The nanobody covered a surface of helices and adjoining loops on a helix-turn-helix domain protein from Gammaproteobacteria, reaching to the target's C-terminal tail. All structures and binding changes were computed, not measured.

Target sequence: MSDIPTRRYLSERQAADYLGFSPHTLRQSRWSGKLAGIEPPQHIKLGRNVRYELSTLDSWMATATEEARS

Starting nanobody: QVQLQESGGGLVQAGGSLRLSCAASGTLSSINIRGWYRQAPGKEREFVAAITSVGNTVYADSVKGRFTISRDNAKNTVYLQMNSLKPEDTAVYYCAVVDFDVRSVSAYSYWGQGTQVTVSS

Numbering is sequential along each chain, without an antibody scheme. Each step mutated the template, the best design up to that point. Mutated residues belong to the binder, and their contact partners to the target.

Step 1 made V54L in CDR2, where valine rested against target G20. The mutation greatly weakened predicted binding. No reliable pose emerged, but leucine may have been too long to sit against the glycine backbone.

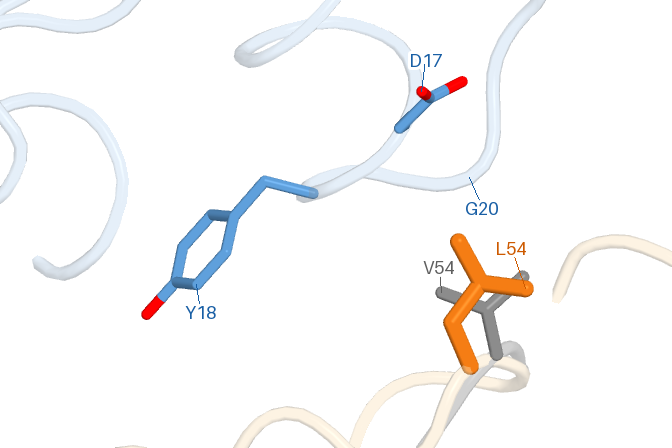
V54L near target D17, Y18 and G20, with the old side chain gray, the new one orange and target residues blue. Throughout, dashed lines are the polar contacts of just the one model drawn; the discussion ignores those that don't recur across predictions.

Step 2 combined I33A in CDR1 with V105M, A107G and S109E in CDR3. I33 had touched target W60 and M61, and V105 had touched A36; A107 hydrogen-bonded to A36 and R69, and S109 to T65 and R69. This variant was predicted to bind far worse than the template. Its placement was uncertain, and no single mutation could be blamed.

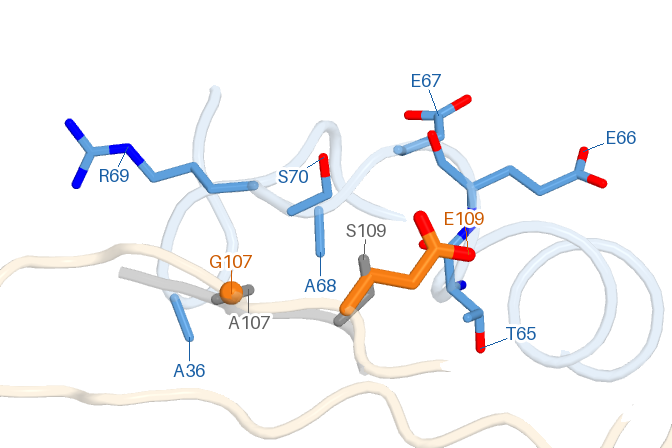
S109E and A107G overlaid on the template's pose, near target A36, T65 and R69.

Step 3 made I31L in CDR1, where isoleucine contacted target G20 and F21. This seemed to diminish modelled affinity sharply. There was no dependable pose to explain so large a response to an isomer.

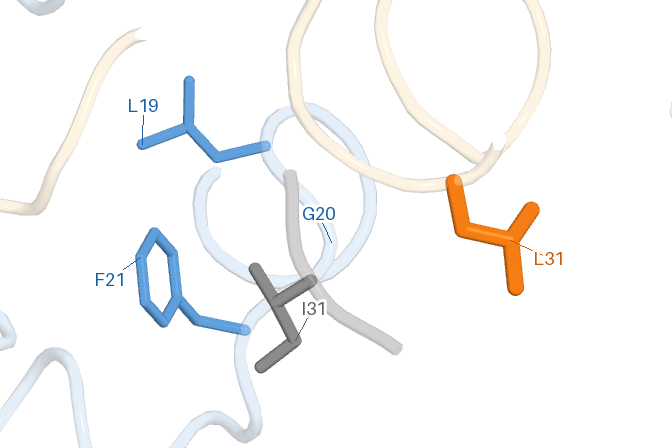
I31L overlaid on the template's pose, near target L19, G20 and F21.

Step 4 combined I33S, N56S, V98A and V102A. The old residues had met, respectively, target W60 and M61; Y18; A64, T65 and A68; and F21 and T25. The set severely weakened computed binding. The complex was poorly defined, possibly because shortening four side chains removed too much packing.

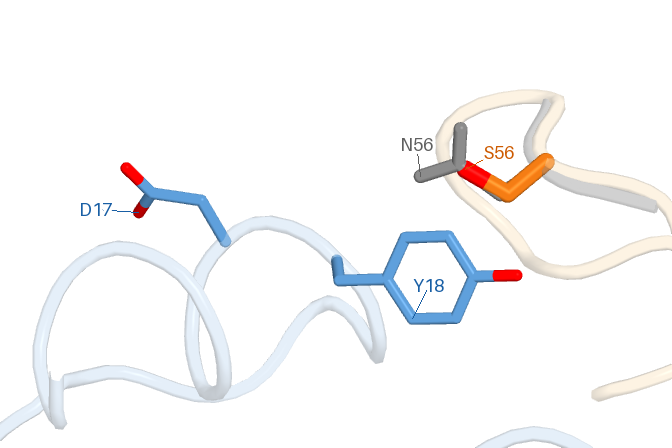
N56S overlaid on the template's pose, near target D17 and Y18.

Step 5 introduced V98A, S106K, A107V and S109N into CDR3. V98 had lain against target A64, T65 and A68, while the others shared hydrogen bonds to A36, T65 and R69. The variant fell far below the template in predicted binding. It could not be placed reliably, leaving the cause unresolved.

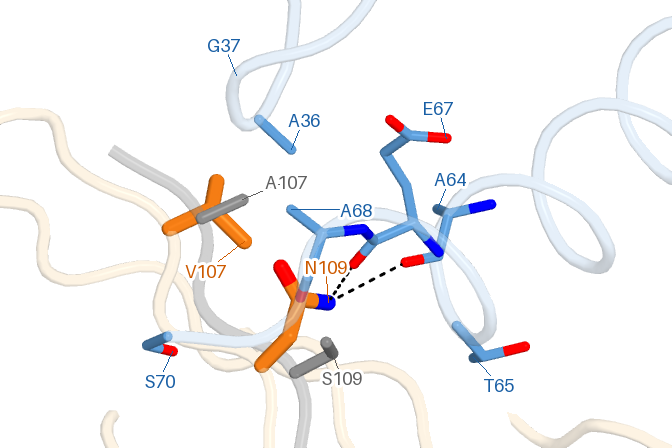
S109N and A107V near target A36, T65 and A68.

Step 6 made V54S, again replacing the valine beside target G20. Expected affinity dropped steeply, and no clear pose was found. With leucine also disfavored, the site may need both valine's compactness and its nonpolar surface.

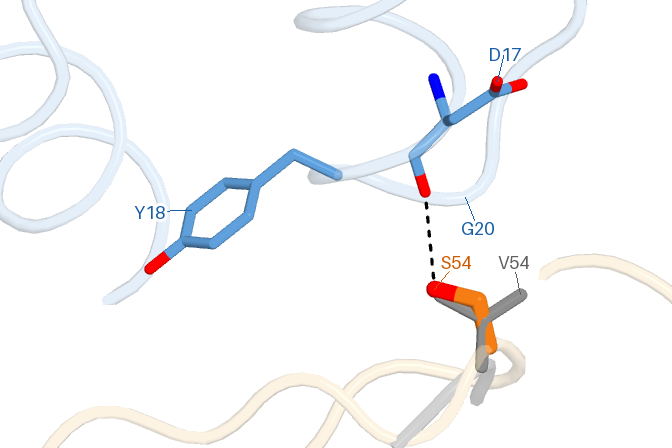
V54S near target D17, Y18 and G20.

Step 7 made A107N, at an alanine that touched target A68 and paired its backbone with A36 and R69. The mutation greatly weakened modelled binding. The geometry was uncertain, but a larger side chain might have obstructed that close pairing.

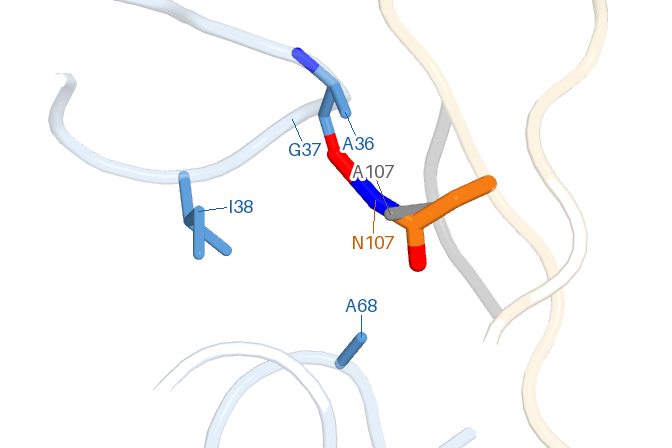
A107N near target A36, G37, I38 and A68.

Step 8 made T52N in CDR2, where threonine contacted target M61. This binder outperformed the template in predicted binding and replaced it. N52 kept the M61 contact and added a hydrogen bond to the target Y18 backbone, although binder I31 lost contact with G20. The longer amide probably reached a polar group that threonine could not.

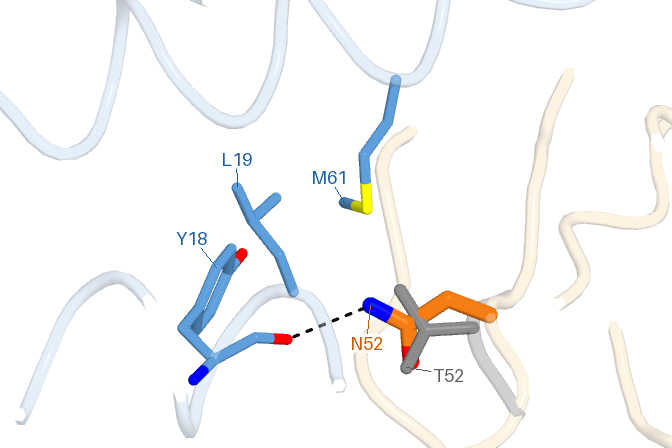
T52N near target Y18, L19 and M61.

Step 9, now on the T52N template, made Y108D at a CDR3 tyrosine lying against target R69. This seemed to reduce computed affinity drastically, and the pose was unreliable. Although aspartate can pair with arginine, the ring's broad surface may have mattered more than charge.

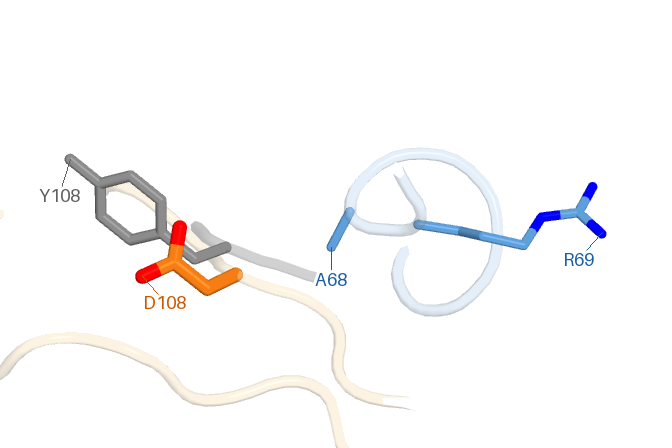
Y108D near target A68 and R69.

Step 10 made I31N, at the isoleucine touching target F21. The mutation left predicted binding about the same and was not kept. N31 touched target G20 and hydrogen-bonded to its backbone. Elsewhere, gained contacts with target T65 and I38 may have offset packing lost by binder I33, F100 and V105.

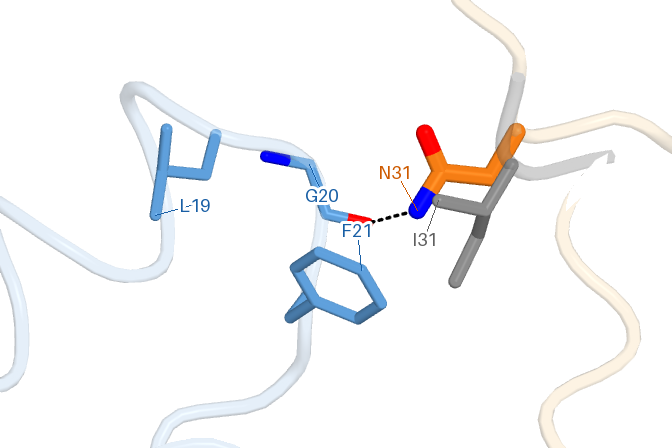
I31N near target L19, G20 and F21.

Step 11 made I33Y, where isoleucine sat against target W60 and M61. The variant was expected to bind far worse than the template. Y33 kept both contacts, touched L19 and hydrogen-bonded to its backbone, but binder S106 lost its backbone bond to target A36. The bulky ring may have unsettled CDR3 despite adding local contacts.

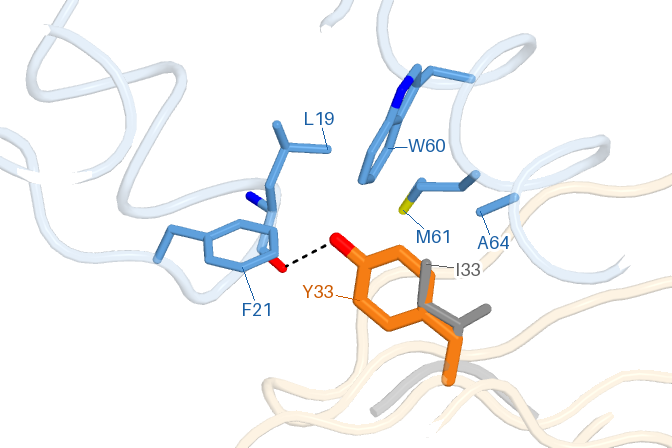
I33Y near target L19, W60 and M61.

Step 12 repeated I31L, opposite target F21, this time with binder N52 present. Modelled affinity seemed essentially intact, and the template stayed. L31 reached both G20 and F21, and binder Y37 gained a hydrogen bond to target T65, while binder V98 and S106 lost contacts. The contrast with step 3 suggested that N52 made the interface more tolerant.

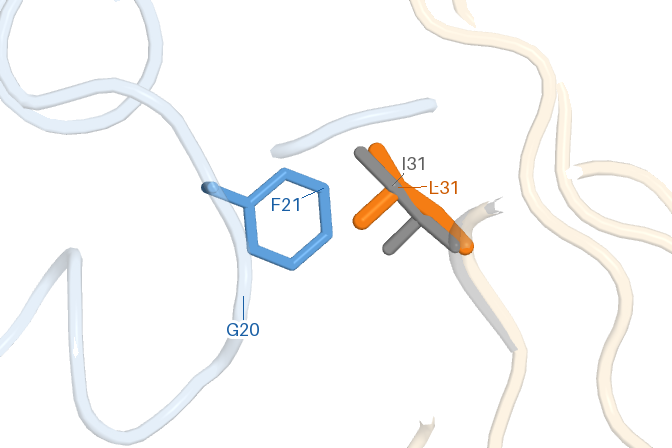
I31L near target G20 and F21.

Step 13 combined V58Y, A96L, F100L and A107D. Binder V58 had touched target D58 and M61, A96 grazed T65, F100 nestled among F21, A36, I38 and W60, and A107 bonded to A36 and R69. Together the mutations severely weakened predicted binding. No trustworthy pose resulted; crowding and loss of the aromatic ring were both plausible causes.

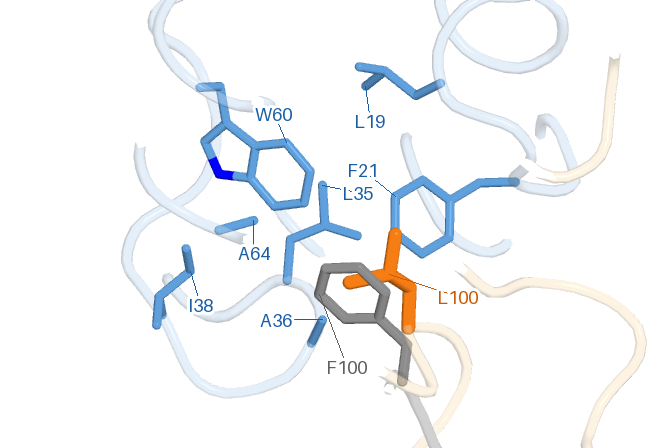
F100L near target F21, A36, I38 and W60.

Step 14 made V105F, where valine contacted target A36. This binder roughly matched the template in computed binding and was not adopted. F105 traded that contact for a backbone hydrogen bond with target G37, suggesting that valine's packing was replaceable.

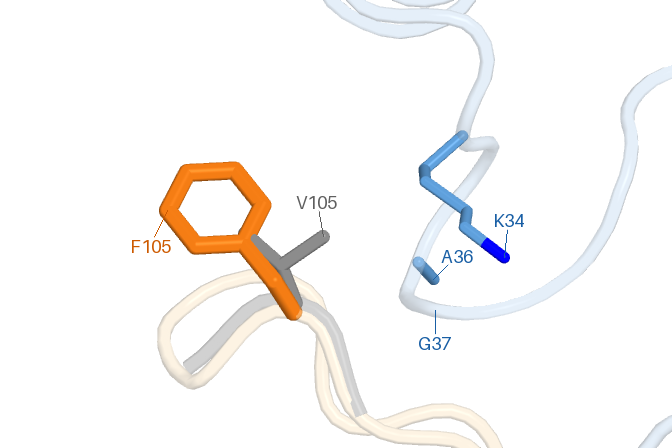
V105F near target K34, A36 and G37.

Step 15 combined F100H, D101G, V105Y and A107Y. All four old residues had met target A36, D101 only marginally, and F100 also reached F21, I38 and W60. The set seemed to diminish predicted affinity greatly. H100 retained only A36, G101 had no stable partner, and Y105 merely brushed G37. Y107 touched A36 but lost both backbone bonds. Poorer hydrophobic packing and backbone pairing probably contributed together.

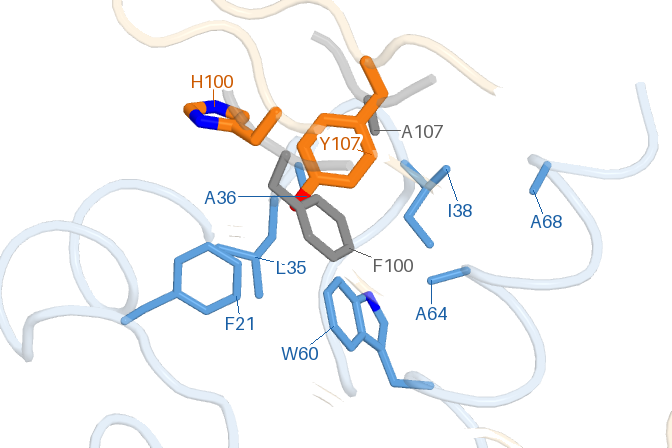
F100H and A107Y near target F21, A36, I38 and W60.

Step 16 combined N56T in CDR2 with S104R, V105N and S109V in CDR3. N56 had hydrogen-bonded to target Y18, S104 lacked a steady partner, V105 touched A36, and S109 bonded to T65 and R69. The mutations strengthened predicted binding, and all four entered the template. T56 kept the Y18 bond and also touched M61, N105 hydrogen-bonded to the A36 and G37 backbone, and R104 remained unengaged. V109 gave up serine's side-chain bonds but kept the backbone pairing with R69 and lay against T65, A68 and S70. Binder N52 also gained a bond to the target L19 backbone. Better-matched polar and nonpolar contacts may explain the gain, though no mutation was tested alone.

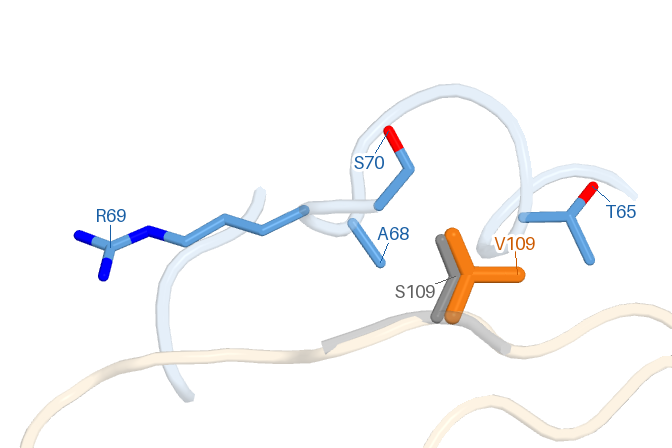
S109V near target T65, A68, R69 and S70.

Step 17 applied F100P, V102E, N105D and S106G to this template. F100 had contacted target F21, A36, I38 and W60, V102 touched F21, and N105 and S106 bonded to the A36–G37 loop. The variant was predicted to bind far worse than the template. P100 kept only A36, E102 had no lasting contact, and D105 and G106 only skimmed the target. Losing hydrophobic packing and loop hydrogen bonds together was the likely cause.

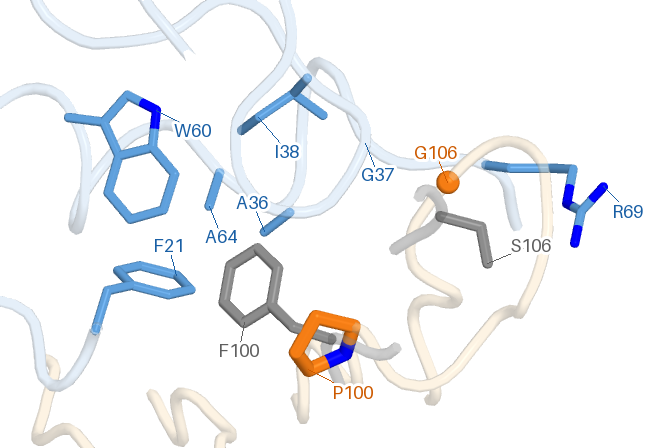
F100P and S106G near target F21, A36, G37 and W60.

The best design came from step 16. It carried T52N, N56T, S104R, V105N and S109V, had a confidently modelled interface, and was predicted to bind far better than the starting nanobody.

Final sequence: QVQLQESGGGLVQAGGSLRLSCAASGTLSSINIRGWYRQAPGKEREFVAAINSVGTTVYADSVKGRFTISRDNAKNTVYLQMNSLKPEDTAVYYCAVVDFDVRRNSAYVYWGQGTQVTVSS

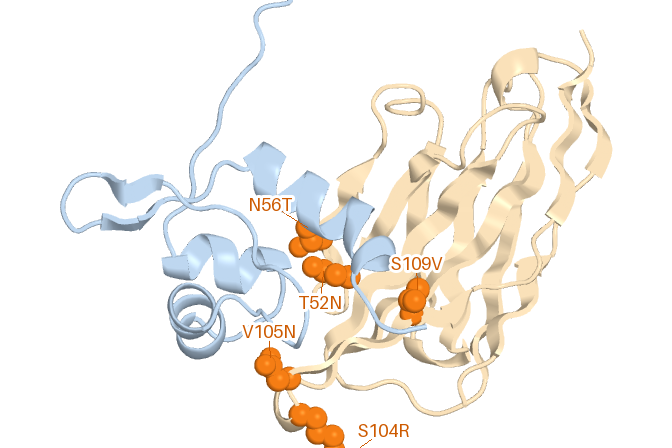
The final complex, with the target pale blue, the binder pale orange and side chains that differ from the start as orange spheres.

Overall, the predictions favored a binder that covered the target's hydrophobic patch and hydrogen-bonded to the backbone around it. Aromatic F100 and aliphatic I33 together covered target F21, I38, W60 and M61, although F100 was only changed alongside other residues. In CDR2, the preferred arrangement was asparagine at 52 to reach the target Y18 backbone, and compact valine at 54 against G20. In CDR3, it was small A107 pairing with target A36 and R69, and aromatic Y108 against R69. Binder T56, N105 and V109 were favored as part of a group, while positions 31 and 105 accepted some variety once N52 was present. The predictions disfavored tyrosine at 33, leucine or serine at 54, asparagine at 107, aspartate at 108, and combinations that uncovered the hydrophobic patch or broke CDR3's backbone pairing with the target.